# Side-chain changes in a nanobody against Amicyanin-alpha

Target, Amicyanin-alpha: MRSVWRRAALIVLAQALAVPAPAGEVVQVKINDLAFVPAEITVKVGDKIEWVNEDFIDHTATAKSGEWDVMVPAGKSGQVPLDHAATITYFCRVHPGMTGTIQVSADR

Starting nanobody, numbered sequentially along the chain: QLQLVESGGGLVQAGGSLRLSCTASGSTRLAGWFRQGPGKEREFVAVIKWSSGSTYYVDSVKGRFTISRDNAKNTLYLQMNSLKSEDTAVYYCAARSPRDTLETYWGKGTRVTVSS

In silico complex, binder last:
Amino acid sequence: MRSVWRRAALIVLAQALAVPAPAGEVVQVKINDLAFVPAEITVKVGDKIEWVNEDFIDHTATAKSGEWDVMVPAGKSGQVPLDHAATITYFCRVHPGMTGTIQVSADR
Amino acid sequence: QLQLVESGGGLVQAGGSLRLSCTASGSTRLAGWFRQGPGKEREFVAVIKWSSGSTYYVDSVKGRFTISRDNAKNTLYLQMNSLKSEDTAVYYCAARSPRDTLETYWGKGTRVTVSS
């Protein structure tokens, strides 16, 4: 009389937890008194800029290169993603003396 | 609490002139004029930075309207020349106080009617 030993194969599934790529940061720039505050910033590829218009006047954030033109109505916000390393100068089309600079670093 | 009182509105013939005044109860930092025509949303007209005197205008009024201020009287002006029927609106004074950078104060408005 012999019992048949069934080998249960224990398959250990190593679940590789995919770490999601870190979400880019949202970096705020305020618009106040016809100025971008701060006027110069450094950010990383994958970040977004959020302009928060604290004026009672409509503004834009318009890249000098023409690669984006963000409308920012009075009391509202506007965003743009930054998808490549660059030094970007920008201005308000409504107030050309309102200028800013974004340095976008590839370093992550 | 900043209070703003507009005056100088009225009925004027096309091609005519008016000067609007806005007296503030205290100091301002950024001050300007907006208008609301019949059935329209309120729109920007002109702004002045109080300290520097720097000005900006909506394109439709450039060369016809002049914003100015009198610091001794805490008074904002809008000189409106070469008036057109499309300038018919209620004109509102708006200002930012140096003490409350996030709040805009509004006057009650003064009516301007441009007849043809």
């Amino acid at each position: 009389m012999r019992s048949v030993w069934r080998r249960a194969a224990l398959i250990v599934l190593a679940q590789a937890l995919a770490v999601p790529a870190p979400a880019g940061e949202v970096v705020q720039v305020k618009i106040n008194d016809l100025a971008f505050v701060p006027a110069e910033i450094t950010v990383k590829v994958g970040d977004k800029i959020e302009w928060v218009n604290e004026d009672f006047i409509d503004h834009t954030a318009t890249a000098k290169s023409g690669e984006w033109d963000v409308m920012v109505p009075a009391g509202k916000s506007g965003q743009v993603p930054l998808d490549h390393a660059a030094t970007i100068t920008y201005f308000c089309r409504v107030h050309p003396g309102m200028t800013g600079t974004i340095q976008v670093s590839a370093d992550r | 609490q900043l209070q703003l009182v507009e005056s100088g509105g009225g009925l004027v013939q096309a091609g005519g002139s008016l000067r609007l005044s806005c007296t503030a109860s205290g100091s301002t930092r950024l001050a300007g004029w907006f208008r609301q025509g019949p059935g329209k949303e309120r729109e920007f007209v002109a702004v002045i930075k109080w300290s520097s005197g720097s000005t900006y205008y909506v394109d439709s009024v450039k060369g016809r309207f002049t914003i100015s201020r009198d610091n001794a009287k805490n008074t904002l002006y809008l000189q409106m020349n070469s008036l057109k029927s499309e300038d018919t609106a209620v004109y509102y004074c708006a200002a930012r106080s140096p003490r409350d950078t996030l709040e805009t104060y509004w006057g009650k408005g003064t009516r301007v009617t441009v007849s043809s």

All structures and binding effects described here were computed, and none was tested by experiment.

## Lys49 to Arg, Arg96 to Tyr

Changing Lys49 to Arg and Arg96 to Tyr was predicted to diminish binding sharply relative to the starting nanobody, the first baseline. Binder Lys49 had hydrogen-bonded to the backbone of target Asp33, and binder Arg96 to that of target Glu54. The mutant could not be placed reliably on the target, so the fate of these bonds was unknown.

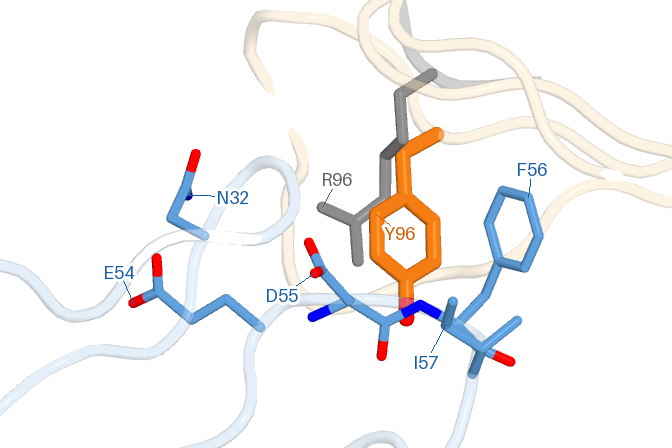
Arg96 to Tyr near target Asn32, Glu54, Asp55, Phe56 and Ile57, with the old side chain gray, the new one orange and the target blue. In every panel, a dashed line is a polar contact in that particular model; a bond that most other predictions lack is treated as absent in the text.

## Val47 to Ser, Tyr56 to Asp, Arg96 to Thr

The mutant combining Val47 to Ser, Tyr56 to Asp and Arg96 to Thr ranked far worse. Binder Val47 had rested against target Ile57, and binder Tyr56 against target His95. Smaller, more polar replacements may have removed useful packing, although no dependable complex emerged to show this.

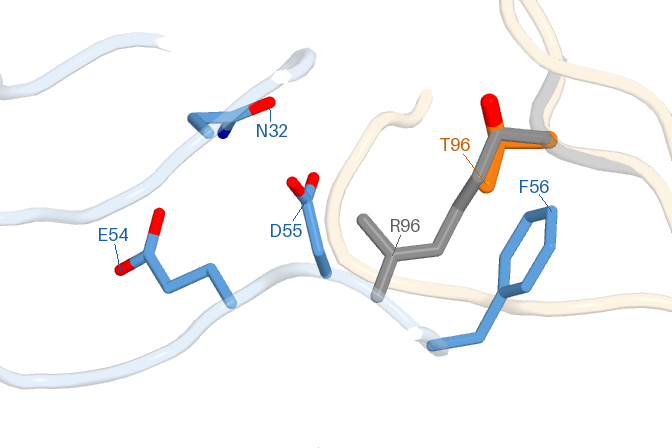
Arg96 to Thr, overlaid on the baseline pose, near target Asn32, Glu54, Asp55 and Phe56.

## Arg29 to Met, Ala94 to Trp, Arg96 to His

A large predicted loss followed from Arg29 to Met, Ala94 to Trp and Arg96 to His. Binder Arg29 had formed a hydrogen bond with target Asn32 and a salt bridge with target Asp33, roles unsuited to methionine. Tryptophan may also have crowded target Phe56, which the small alanine had touched. The mutant's position remained uncertain.

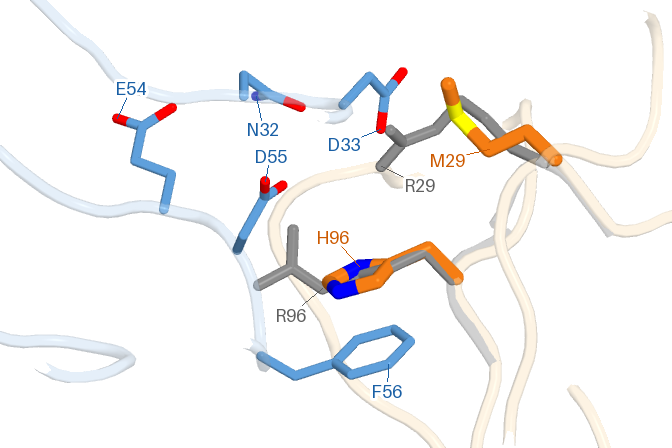
Arg96 to His and Arg29 to Met, overlaid on the baseline pose, near target Asn32, Asp33, Glu54 and Phe56.

## Val47 to Tyr, Leu102 to His

With Val47 to Tyr and Leu102 to His, the nanobody ranked worse. The original aliphatic side chains had lain against target Ile57 and Glu54, respectively. Rigid, more polar rings perhaps fitted these surfaces less well, but no trustworthy arrangement was found.

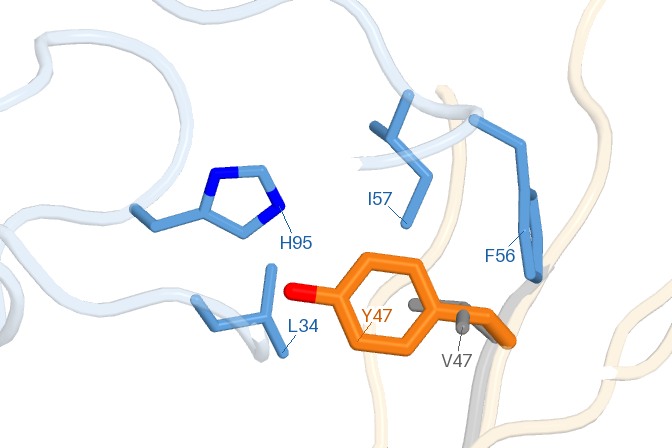
Val47 to Tyr, overlaid on the baseline pose, near target Leu34, Phe56, Ile57 and His95.

## Thr28 to Val, Ser54 to Ile, Thr101 to Ser

Together, Thr28 to Val, Ser54 to Ile and Thr101 to Ser were predicted to boost binding, and this mutant became the baseline. None of these binder positions touched the target consistently before or after, so the contacts did not explain the gain.

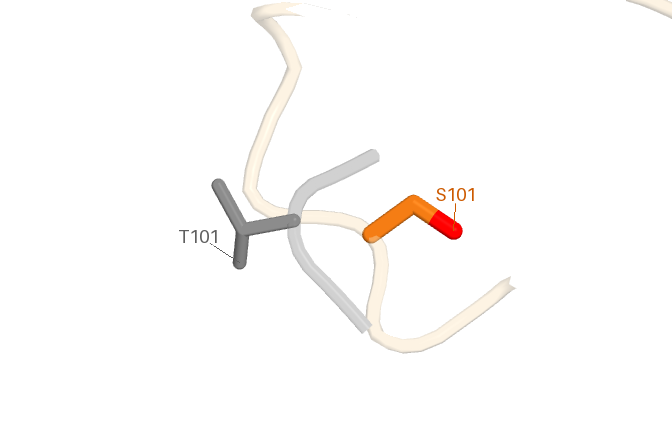
Thr101 to Ser, with the old binder overlaid on the new pose and no target residue close enough to draw.

## Tyr56 to Trp, Ala95 to Ile

Against the new baseline, Tyr56 to Trp with Ala95 to Ile ranked far worse. Binder Tyr56 had leaned on target Leu34 and His95, while binder Ala95 had only grazed target Phe56. Both changes added bulk, possibly more than the interface or the nanobody's fold could accommodate, and the complex was poorly defined.

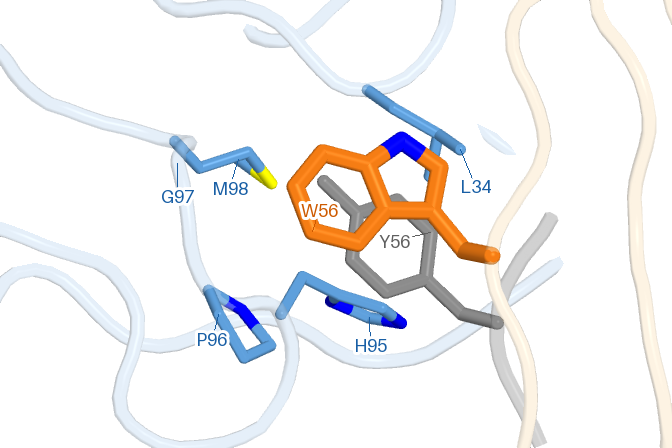
Tyr56 to Trp near target Leu34, His95, Pro96, Gly97 and Met98.

## Gly32 to Trp, Lys49 to Val, Ala94 to Glu

Predicted binding fell steeply with Gly32 to Trp, Lys49 to Val and Ala94 to Glu. A valine side chain could not replace the lysine's hydrogen bond to the backbone of target Asp33. The other changes put a large ring and a negative charge where tiny residues had brushed the nonpolar target Phe56. Without a credible placement, any of the three could have been responsible.

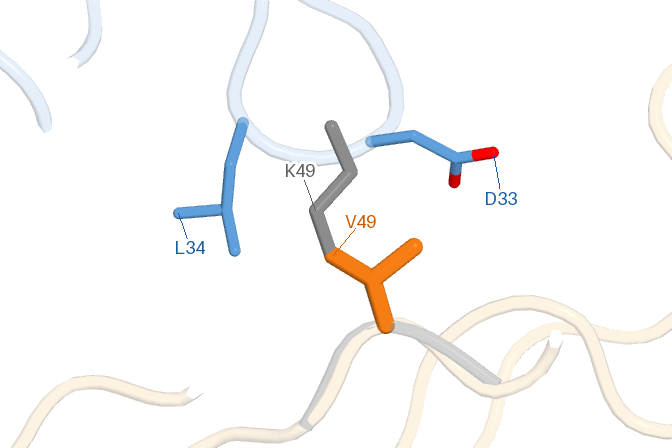
Lys49 to Val, overlaid on the baseline pose, near target Asp33 and Leu34.

## Val47 to Phe, Ala94 to Leu, Thr104 to Phe

The combination of Val47 to Phe, Ala94 to Leu and Thr104 to Phe gave a large predicted loss. All three original residues had bordered target Phe56, and the valine had also reached target Leu34 and Ile57. The replacements matched this patch's hydrophobic character but may have overfilled the space around it. No reliable binding mode emerged.

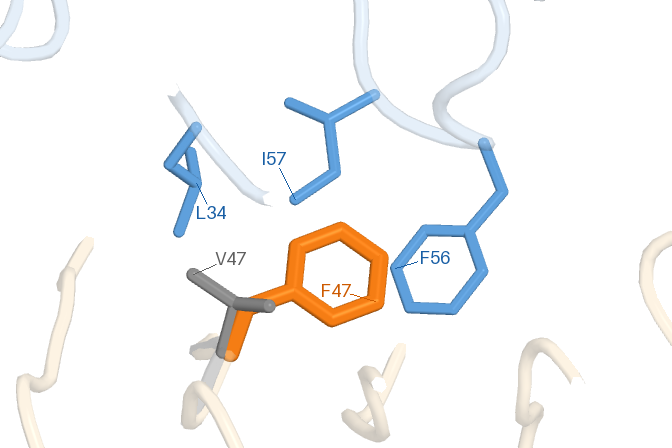
Val47 to Phe, overlaid on the baseline pose, near target Leu34, Phe56 and Ile57.

## Leu30 to Tyr, Ala94 to Tyr, Ala95 to Trp

Introducing Leu30 to Tyr, Ala94 to Tyr and Ala95 to Trp was predicted to diminish binding greatly. Binder Leu30 had nestled against target Leu34 and Phe56, and both alanines had skimmed that same phenylalanine. Three new aromatic side chains plausibly took up the room its ring needed, though the mutant's orientation was unresolved.

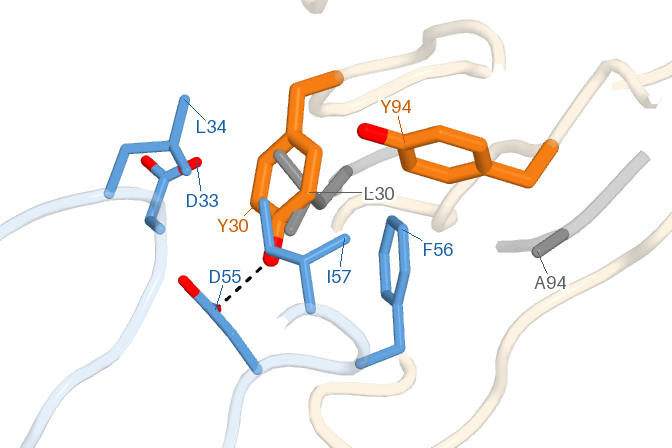
Leu30 to Tyr and Ala94 to Tyr near target Asp33, Leu34, Asp55, Phe56 and Ile57.

## Leu30 to Ile, Tyr56 to Arg, Arg96 to Leu

The mutant carrying Leu30 to Ile, Tyr56 to Arg and Arg96 to Leu ranked far worse. Isoleucine branches closer to the backbone than leucine, which could have disturbed the fit against target Leu34 and Phe56. Arginine lacked the aromatic ring that had met target Leu34 and His95. The new contacts could not be established with confidence.

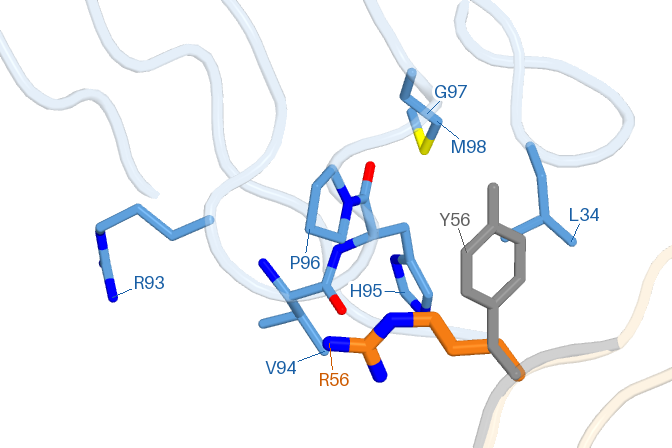
Tyr56 to Arg, overlaid on the baseline pose, near target Leu34 and Arg93 through Met98.

## Arg96 to Ser

On its own, Arg96 to Ser produced a predicted gain and was carried forward. The arginine had hydrogen-bonded to the backbone of target Glu54 and lain along target Asp55 and Phe56, whereas serine kept only the Phe56 contact. Binder Arg29 also lost its salt bridge to target Asp33, and binder Val47 and Lys49 lost their packing against target Phe56 and Leu34, respectively.

These lost contacts did not account for the gain. One possibility was that confining a long, charged side chain beside an aromatic ring had cost more than it returned. The result also suggested that loss of this arginine was not enough to explain the earlier mutants that replaced it.

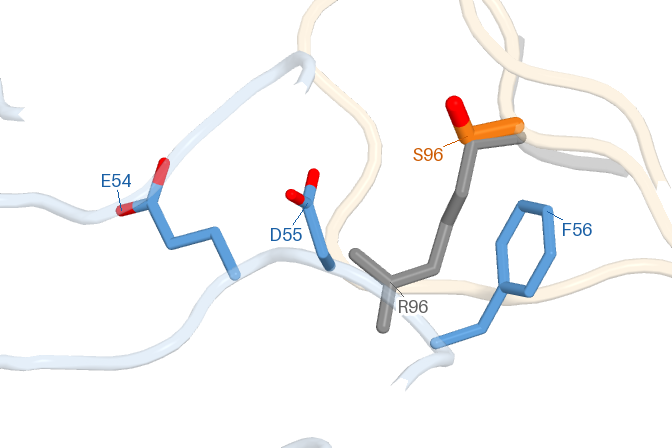
Arg96 to Ser near target Glu54, Asp55 and Phe56.

## Lys49 to Arg, Thr55 to Ser

Adding Lys49 to Arg and Thr55 to Ser gave a mutant that ranked better and became the baseline. Lysine had bonded to the backbone of target Asp33, while arginine, with its broader array of hydrogen-bond donors, reached the backbones of both target Asp33 and Leu34 and packed against both. Binder position 55 made no lasting contact, so arginine was the likelier contributor, although it was not tested alone. The same change had appeared in the first mutant, with tyrosine at position 96 and a very different result.

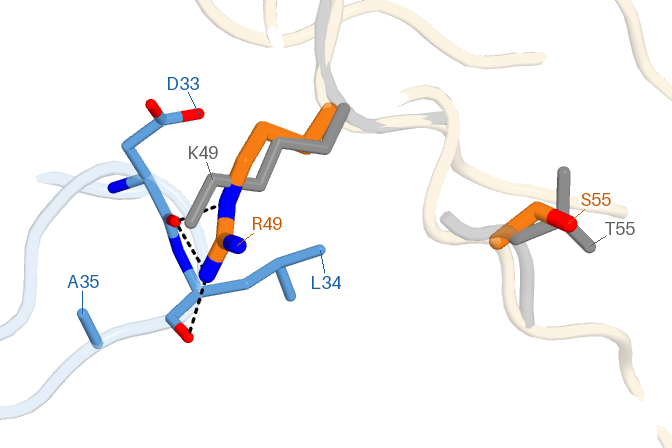
Lys49 to Arg and Thr55 to Ser, shown with target Asp33, Leu34 and Ala35.

## Ala31 to Trp, Ser51 to Arg, Ser101 to Asn

The changes Ala31 to Trp, Ser51 to Arg and Ser101 to Asn brought a large predicted loss. By this stage binder Ser101 hydrogen-bonded to target Glu54, whereas asparagine only brushed target Asn32 and Glu54. Tryptophan merely grazed target Phe56, as alanine had, and binder position 51 lost its faint contact with target Asp33. Binder Arg49 also lost its bond to the backbone of target Leu34, so weakened hydrogen bonding was a plausible cause.

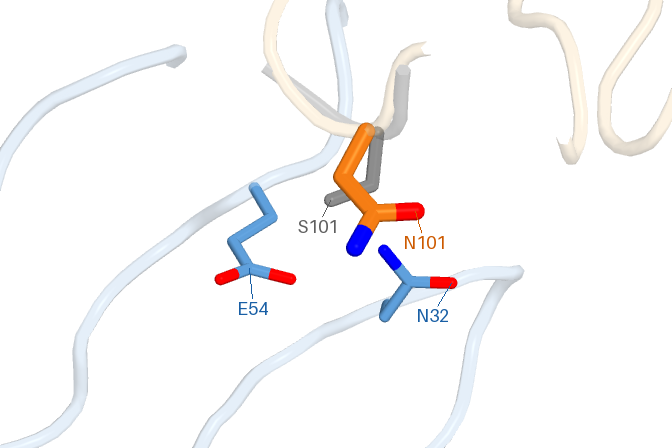
Ser101 to Asn near target Asn32 and Glu54.

## Arg49 to Lys, Ile54 to Thr, Ser96 to Arg

With Arg49 to Lys, Ile54 to Thr and Ser96 to Arg, the mutant ranked far worse. Lysine lacked the hydrogen bond to the backbone of target Leu34, and threonine lost a light touch on that residue. Binder Arg96 bonded to the backbones of target Glu54 and Asp55, and binder Arg29 regained its salt bridge with target Asp33. Those additions apparently did not compensate, in keeping with the earlier predicted gains for Ser96 and Arg49.

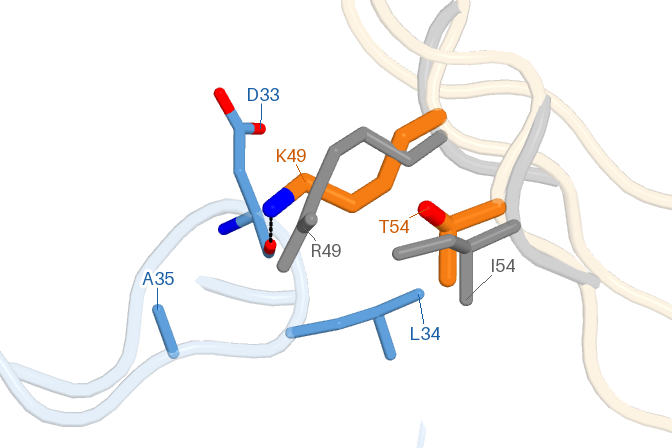
Arg49 to Lys and Ile54 to Thr, shown with target Asp33, Leu34 and Ala35.

## Arg29 to Asn, Leu30 to Tyr, Arg49 to Tyr

Combining Arg29 to Asn, Leu30 to Tyr and Arg49 to Tyr was predicted to diminish binding severely. The two arginines had held the target's Asn32 to Leu34 stretch through hydrogen bonds, and the leucine had touched target Leu34, Asp55 and Phe56. A short amide and two rigid rings probably could not reproduce that fit, but the modeled complex was too uncertain to tell.

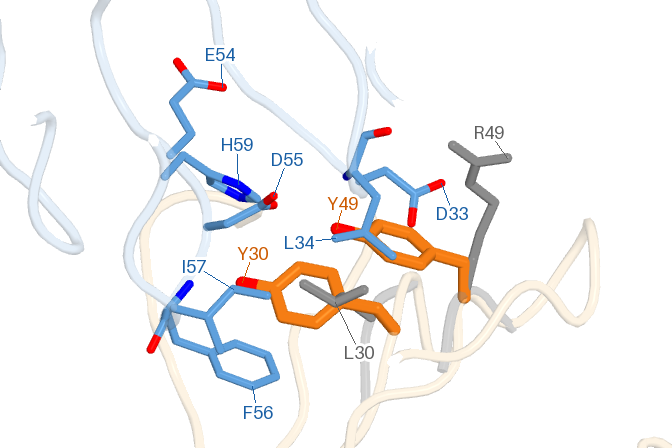
Leu30 to Tyr and Arg49 to Tyr, overlaid on the baseline pose, near target Asp33, Leu34, Asp55 and Phe56.

## Ser52 to Asp, Ile54 to Val, Leu102 to Arg

The set of Ser52 to Asp, Ile54 to Val and Leu102 to Arg was predicted to boost binding, and all three were kept. Arginine preserved the leucine's packing against target Glu54 and added a salt bridge to its carboxylate. Binder position 52 still made no persistent contact, position 54 still grazed target Leu34, and binder Arg49 stopped packing against that leucine. The new charge pair was the most plausible source of the gain, though no mutant isolated it.

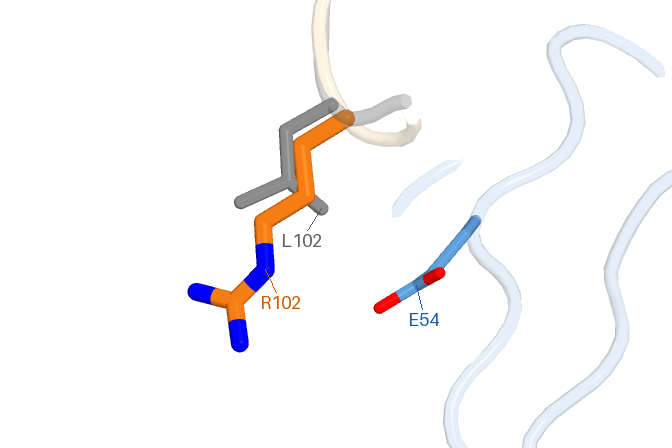
Leu102 to Arg beside target Glu54.

## The accumulated changes

This last mutant was the best design overall and ranked far better than the start. It carried Thr28 to Val, Lys49 to Arg, Ser52 to Asp, Ser54 to Val, Thr55 to Ser, Arg96 to Ser, Thr101 to Ser and Leu102 to Arg.

Final nanobody: QLQLVESGGGLVQAGGSLRLSCTASGSVRLAGWFRQGPGKEREFVAVIRWSDGVSYYVDSVKGRFTISRDNAKNTLYLQMNSLKSEDTAVYYCAASSPRDSRETYWGKGTRVTVSS

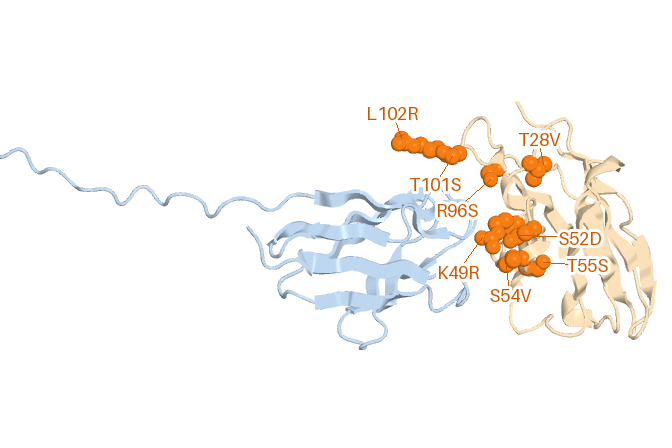
The whole final complex, with the target pale blue, the binder pale orange and side chains differing from the start as orange spheres.

The predictions favored a binder that enclosed target Phe56 and Ile57 while leaving them room. Binder Leu30, Phe34, Ala94, Ser96 and Thr104 surrounded the phenylalanine, and binder Phe34, Phe44 and Val47 met the isoleucine. Compact side chains appeared best at positions 47, 94, 95 and 104, but only the preference for serine over arginine at 96 rested on a single change.

Around this core, the predictions favored well-placed polar groups: Arg29 for target Asn32, Arg49 for the backbone of target Asp33 and Leu34, and a small hydroxyl at 101 with a positive charge at 102 for target Glu54. They also favored keeping binder Tyr56, which lay against target Leu34 and His95 and hydrogen-bonded to the backbone of target Gly97. The combinations to avoid, by these predictions, were those that added bulk around target Phe56, replaced binder Tyr56, or gave up the hydrogen bonds to the target's Asn32 to Leu34 stretch.